Student: The binder covers a patch on a betaproteobacterial sulfurase where charged loops and strands lie beside a partly nonpolar helical surface.

The target sequence is: MHIERLYIGLPDHCQVEHQRVELSAGAGIVGDRYFGRADEPGQNITLIEAEVLEAFALAHHRAIDFSISRRNVITRGLRLNELVGREFQLGGLRLRGVELCEPCAGLGQSLASAELPAPAIVRYFLRRGGLRADVLSSGTLSVGDGFLPSPAPAAA

The starting minibinder, 65 residues long, is: MDPSDYVWKTRKGFETGKMKKPDGVSTEKVIEMLEEAYPLYKDMEEHRKIIERGIAYFKKKKAKE

Predicted complex (target, then binder):
């Protein structure tokens, strides 16, 4: 269970791959187009499972391209849907899962073809679109960093 | 913001009772983005209802501006 890829999103929707990113508590990823957005919870960072993107690519005979998701963190071996409402750690940094991402409409449009219309792509990513989370501690997140569940509560 | 982000914010607005649009975004732009999203989601009942309610809400808001 680890980080497979990291991306920073630019204002033009270009996804830039990084080996390391800096997280700022309450603000997200330094340099990301959403950095500093806090008007609602769940805007600091987005994650999606590599397995979901791989299964899509395999089923539709496409090259695997993790950047198409427009999410920041590509995870391996995690079940992100189980993290909604829960605190967890990546690379020793604390995050809180807030809510599932809605399927990206732009993703549906950009991947559409005569054989696979955009609504079908959006339907595939329903509840597979990834996780919106908030960053609770500052530090560096790196490709290959591991996952830990929320710590057990202290005994009463 | 992607049209799906507007669907998400609209859902949150109805859930909290505090509907608002993103800073620096016109009411017309919010309607446009929700309308762009609608055909992609309309066969998913929960999403369809959220988008329809959101469009109606923001059209009323636009008419008062």
């Amino acid at each position: 269970m680890h980080i497979e890829r990291l991306y920073i999103g630019l204002p033009d929707h270009c996804q830039v791959e990084h080996q390391r990113v800096e997280l700022s508590a309450g603000a997200g990823i330094v340099g990301d187009r959403y950095f500093g957005r806090a008007d609602e919870p769940g805007q600091n960072i987005t994650l999606i499972e590599a397995e979901v993107l791989e299964a899509f690519a395999l089923a539709h005979h496409r090259a695997i391209d993790f950047s198409i998701s427009r999410r920041n963190v590509i995870t391996r071996g995690l079940r992100l849907n189980e993290l909604v409402g829960r605190e967890f750690q990546l690379g020793g940094l604390r995050l809180r899962g807030v809510e599932l991402c809605e399927p990206c409409a732009g993703l549906g449009q950009s991947l559409a073809s005569a054989e696979l219309p955009a609504p079908a792509i959006v339907r595939y990513f329903l509840r597979r679109g990834g996780l919106r989370a908030d960053v609770l501690s500052s530090g560096t997140l790196s490709v290959g960093d591991g996952f830990l569940p929320s710590p057990a509560p202290a005994a009463a | 913001m992607d049209p799906s982000d507007y669907v998400w914010k609209t859902r949150k607005g109805f859930e909290t009772g505090k509907m608002k649009k993103p800073d620096g975004v016109s009411t017309e732009k919010v309607i446009e983005m929700l309308e762009e999203a609608y055909p992609l989601y309309k066969d998913m009942e929960e999403h369809r209802k959220i988008i329809e309610r959101g469009i109606a809400y923001f059209k009323k808001k636009k008419a008062k501006e």

How should I read the outcomes?

Tutor: As predictions: every structure and every statement about binding here comes from computation, with no measurement behind it. Each candidate is compared with the working design, meaning the best so far.

Student: What does W8R/M44D do to the starting binder?

Tutor: Computed binding goes down. Trp8, in the binder's first helix, rests against target Gln43, Glu99 and Arg132 and hydrogen-bonds to Glu99. Binder loop residue Met44 lies against target Val122, Arg123 and Leu126, a largely greasy contact that probably suits aspartate poorly. The candidate has no reliable pose, so neither change can be singled out.

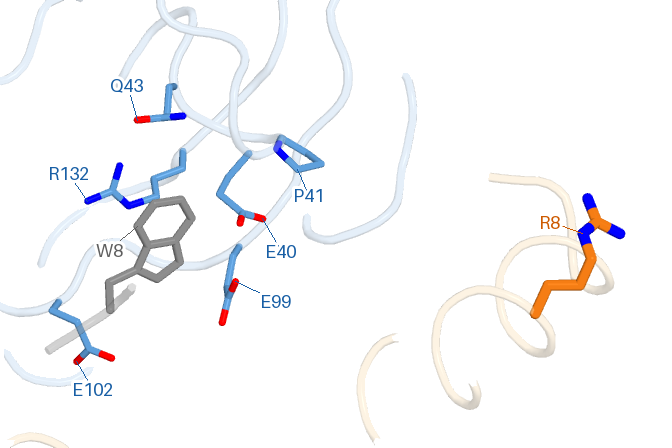
W8R is overlaid on the earlier pose near target Gln43, Glu99 and Arg132, with the old side chain gray, the new one orange and target residues blue. These views use one predicted model apiece and draw its polar contacts as dashes; only those that persist from model to model count as bonds in the text.

Student: And D5E/H47M?

Tutor: The predicted effect is negative. Binder Asp5, in the first helix, hydrogen-bonds to target Tyr34 and forms a salt bridge with Arg132, while His47, in the third, hydrogen-bonds to target Glu102. The new placement is uncertain, but glutamate may be too long, and methionine cannot replace histidine's bond.

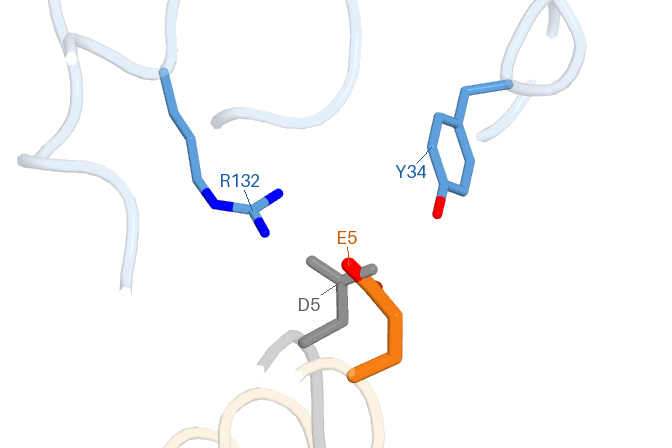
D5E is shown with target Tyr34 and Arg132.

Student: How does D2Q/Y41W fare?

Tutor: It lowers computed binding. Asp2, in the binder's opening loop, pairs with target Arg70 and hydrogen-bonds to the backbone of Ala105 and Gly106. Tyr41, in the binder's second helix, bonds to the backbone of target Pro103. Losing the charge or the hydroxyl could matter, though no dependable pose confirms either.

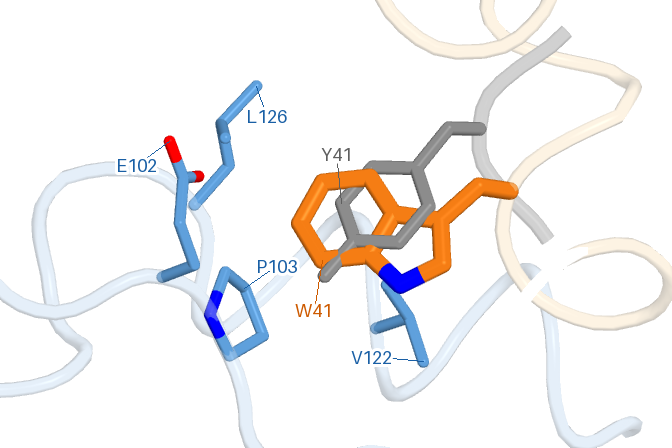
Y41W is shown near target Pro103 and Val122.

Student: What about D5L/L40V?

Tutor: Computed binding falls. Leucine cannot keep Asp5's polar links to the target. Leu40, in the binder's second helix, nestles against target Ala105, Ala118 and Pro119, which the shorter valine may struggle to reach. Both are inferences, since the pose is unresolved.

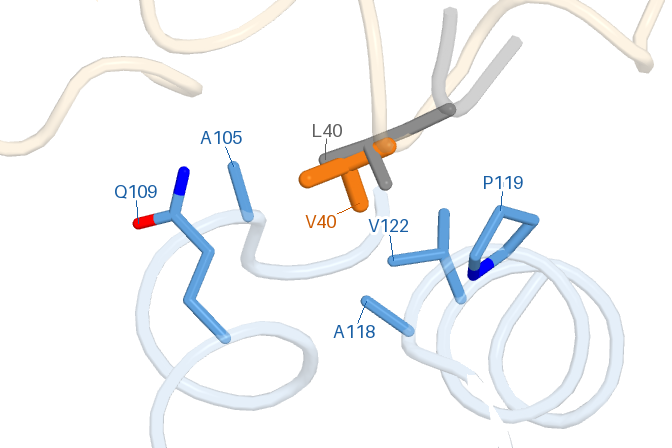
L40V appears beside target Ala105, Ala118 and Pro119.

Student: What happens with K12D/L40S?

Tutor: The predicted effect is strongly negative. Lys12, in the binder's first helix, forms a salt bridge with target Glu99, which aspartate would be expected to repel. Serine also offers much less nonpolar surface than Leu40. The new contacts themselves cannot be reliably placed.

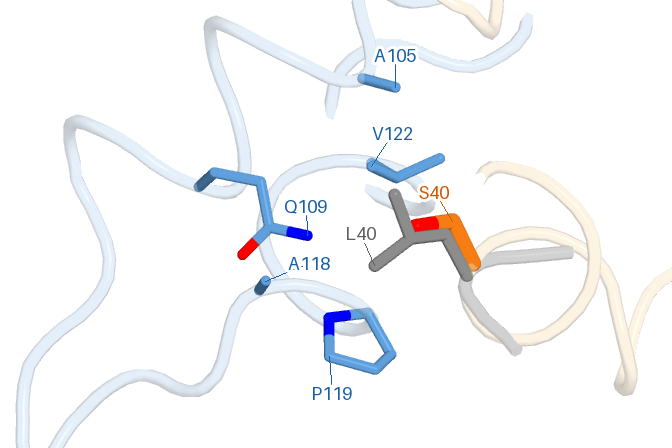
L40S is overlaid on the earlier pose near target Ala105, Ala118 and Pro119.

Student: And D2Y/R11Y?

Tutor: Computed binding drops sharply. Binder Asp2 pairs with target Arg70, and Arg11, in the binder's first helix, with target Glu102. There is no trustworthy pose, but bulky, neutral tyrosines cannot preserve those salt bridges.

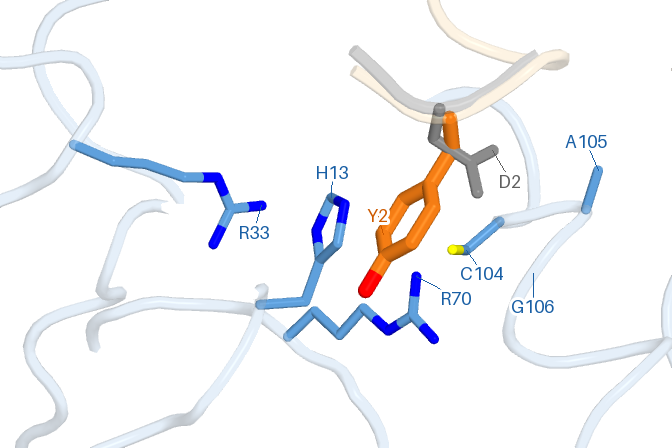
D2Y is overlaid on the earlier pose near target Arg70, Ala105 and Gly106.

Student: What does D2V/S4Y give?

Tutor: A negative predicted effect. Valine lacks Asp2's carboxylate, and binder Ser4, which hydrogen-bonds from the first helix to the backbone of target Pro103, gives way to a large ring. Crowding is plausible, although the arrangement is uncertain.

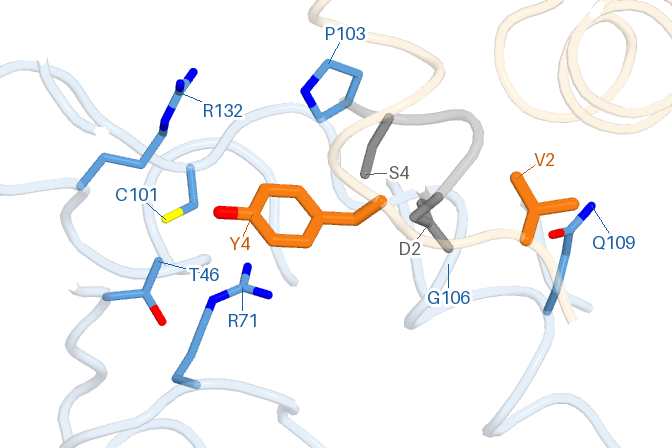
S4Y and D2V are shown with target Pro103, Gly106 and Arg132.

Student: How about D2Y/K12N?

Tutor: Computed binding goes down, so the starting sequence remains the working design. These changes remove the charges that pair with target Arg70 and Glu99, a likely explanation even without a settled pose.

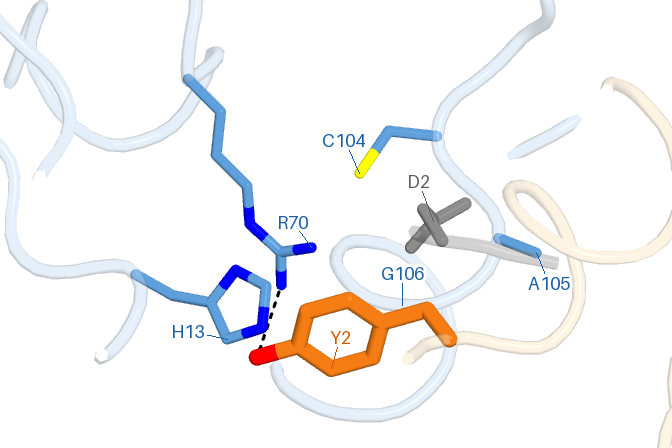
D2Y appears near target Arg70, Cys104, Ala105 and Gly106.

Student: What about W8R/E32K?

Tutor: Computed binding goes up by a large margin, and this becomes the working design. Binder Arg8 forms salt bridges with target Glu40 and Glu99, bonds to the backbone of Pro41, and lies against Arg132 despite their like charges. Position 32, in the binder's second helix, has no steady target contact before or after. Elsewhere, binder Ser4 loses its backbone bond, His47 leaves target Leu126, and binder Glu15 no longer sits close to the like-charged Glu99.

Arginine seems to suit this acidic patch, which casts suspicion on M44D in the earlier pairing. Still, W8R is never tested alone, so E32K may contribute.

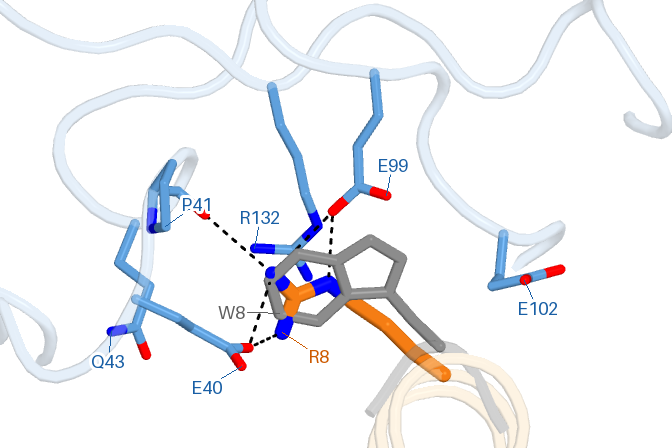
W8R is shown among target Glu40, Pro41, Glu99 and Arg132.

Student: And K21N/V25E?

Tutor: The predicted effect is positive, and both changes carry forward. Neither of these binder loop positions touches the target steadily, before or after. However, binder Asp23 gains a salt bridge with target Arg37, and binder Lys9 a hydrogen bond to target Gln43. Meanwhile Arg8 loses its bond to target Pro41, and Tyr41 its packing against target Pro103. The loop may settle differently, making the benefit indirect.

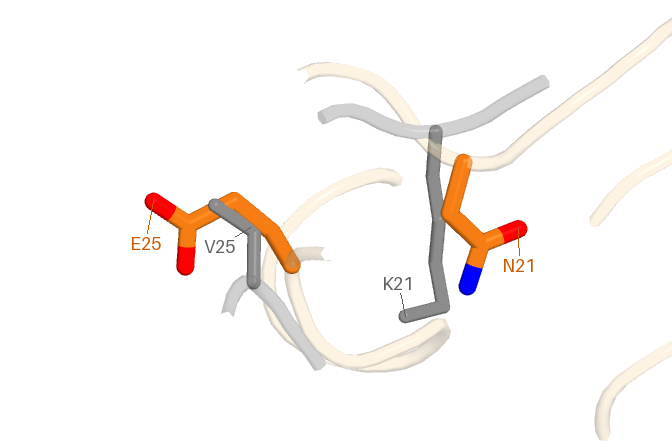
K21N and V25E are shown with no target residue close enough to draw.

Student: How does V7I/K60E fare?

Tutor: Computed binding rises, and the working design takes on both changes. Position 7 is in the binder's first helix and position 60 in its third. Neither the old nor the new residues hold a target contact, so the contacts do not explain the gain.

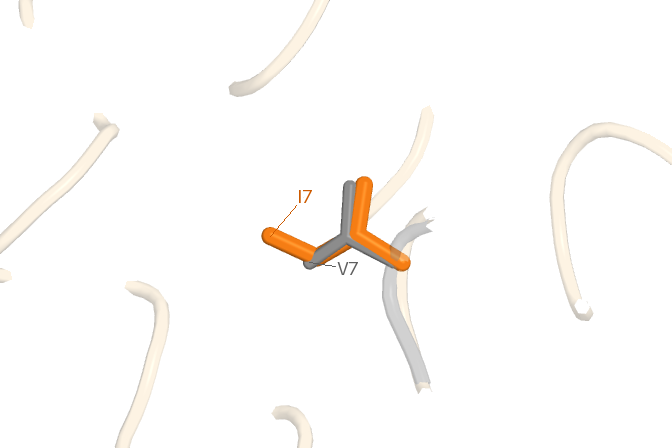
V7I is shown with no target residue near enough to draw.

Student: What does K9H/L40M do?

Tutor: It brings computed binding down. Lys9, in the binder's first helix, pairs with target Asp39 and bonds to Gln43, though it sits near the like-charged Arg37. Histidine keeps none of these contacts, and binder Asp23 also loses its salt bridge. Met40 retains most of leucine's packing but misses target Pro119. Either change could be responsible.

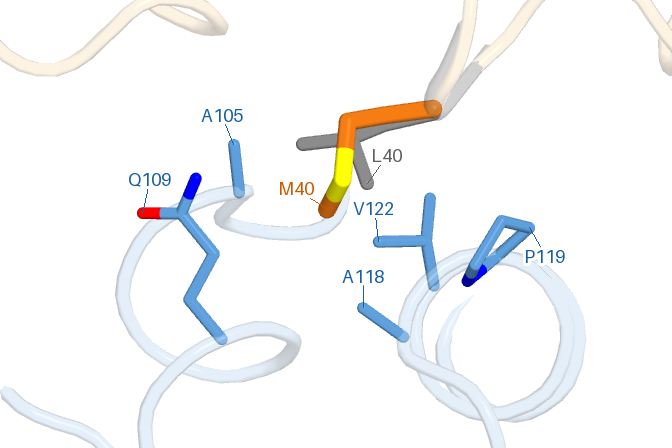
L40M appears with target Ala105, Gln109, Ala118 and Pro119.

Student: And Y41W/D43Y?

Tutor: Here the predicted effect is large and negative. In the working design, Tyr41 hydrogen-bonds to the backbone of target Pro103 and Ala105, whereas tryptophan only leans on Pro103 and Val122. Binder loop residue Asp43 holds target Arg123 through a salt bridge and a backbone hydrogen bond, which tyrosine trades for contact with Pro119. Aromatic bulk appears a poor substitute for these polar links.

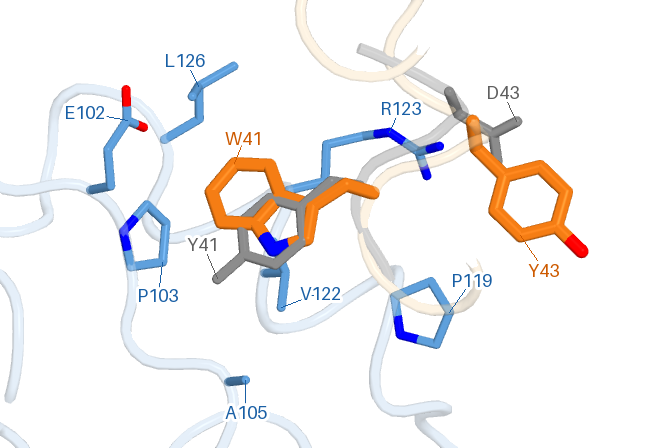
Y41W and D43Y are shown near target Pro103, Pro119, Val122 and Arg123.

Student: What happens with D2W/R8Q?

Tutor: Computed binding falls steeply. The candidate gives up the negative charge facing target Arg70 and the positive charge facing target Glu40 and Glu99. Those losses probably matter, but no reliable pose shows where the replacements go.

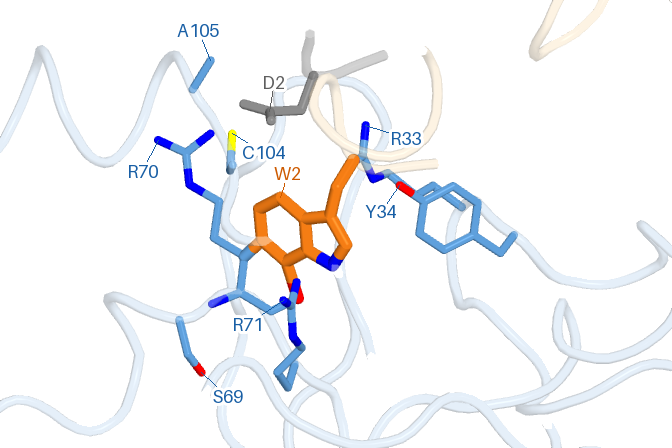
D2W appears near target Arg70, Cys104 and Ala105.

Student: How about S4A/D5E?

Tutor: The effect on predicted binding is negative. Binder Ser4 only grazes the target by now, and alanine rests against target Glu102. Glu5 keeps aspartate's salt bridge with target Arg132 but comes close to target Glu40, suggesting that its extra length brings repulsion. Binder Asp43 also loses its backbone bond to target Arg123.

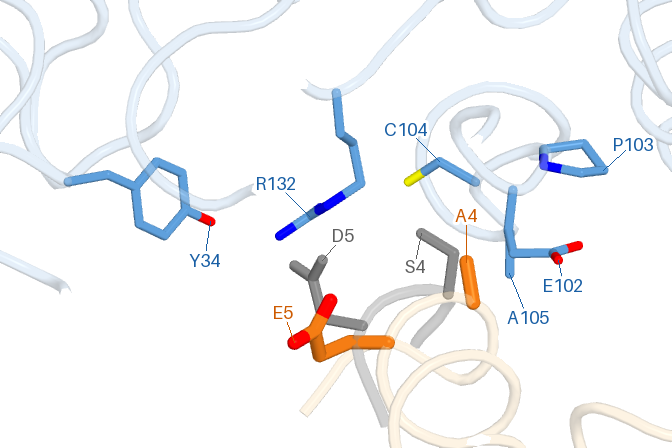
S4A and D5E are shown with target Tyr34, Glu102 and Arg132.

Student: And P3M/S4M?

Tutor: Computed binding goes far down. At the start of the binder's first helix, Met3 touches target Ala105 as proline does, and Met4 reaches target Glu102. Yet binder Asp2 loses its packing against target Cys104 and Ala105, along with its bond to the Ala105 backbone. Rigid proline and small serine may help position it.

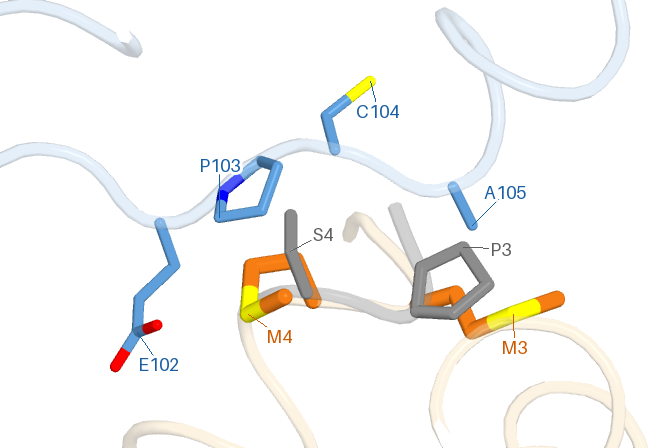
S4M and P3M appear beside target Glu102, Pro103, Cys104 and Ala105.

Student: What does K12A/Y41L give?

Tutor: A large drop in computed binding. Alanine cannot replace Lys12's salt bridge with target Glu99, and leucine lacks the ring and hydroxyl that Tyr41 presents to the target. With the pose uncertain, their shares of the loss are unknown.

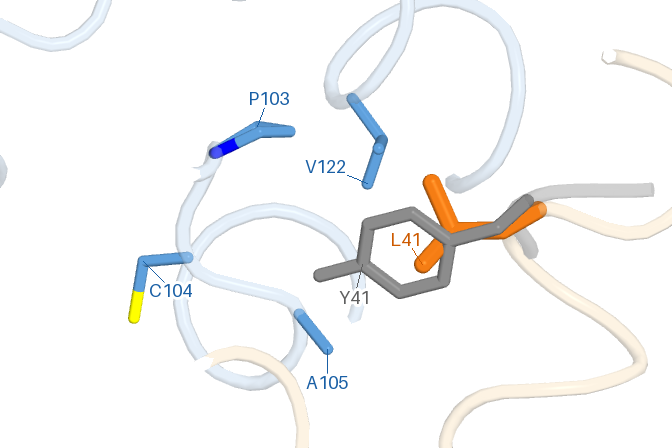
Y41L is shown near target Pro103, Ala105 and Val122.

Student: Which design comes out best?

Tutor: The one carrying W8R/E32K, K21N/V25E and V7I/K60E. Its computed binding is far above the starting design's, and its interface is confidently predicted.

Its sequence is: MDPSDYIRKTRKGFETGKMKNPDGESTEKVIKMLEEAYPLYKDMEEHRKIIERGIAYFKEKKAKE

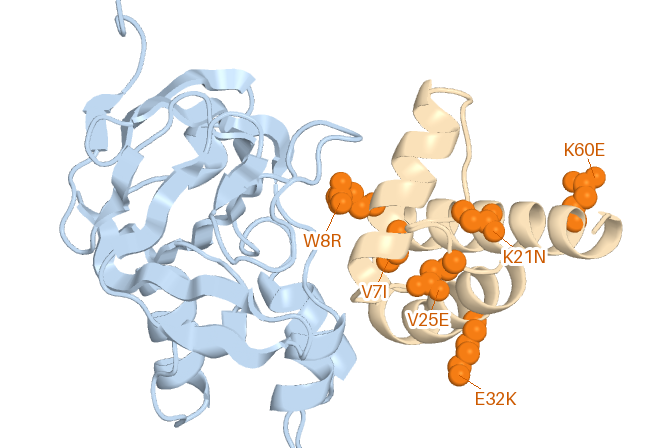
The whole final complex is shown with the target pale blue, the binder pale orange and side chains that differ from the start as orange spheres.

Student: So what does this target want from a binder?

Tutor: The predictions favor matched charges beside a compact nonpolar contact. On the binder, that means Arg8 facing target Glu40 and Glu99, with positive side chains at 9, 11 and 12 for target Asp39, Glu102 and Glu99, respectively. Aspartates at binder positions 2, 5, 23 and 43 meet target Arg70, Arg132, Arg37 and Arg123, in that order. Binder Leu40 and Met44 supply nonpolar packing, Tyr41 combines packing with bonds to the target backbone, and His47 bonds to target Glu102.

They disfavor removing or reversing those charges, lengthening binder Asp5, putting bulky residues at positions 2 to 4, and replacing Leu40 or Tyr41. Because the changes come in pairs, each single-position preference remains an inference.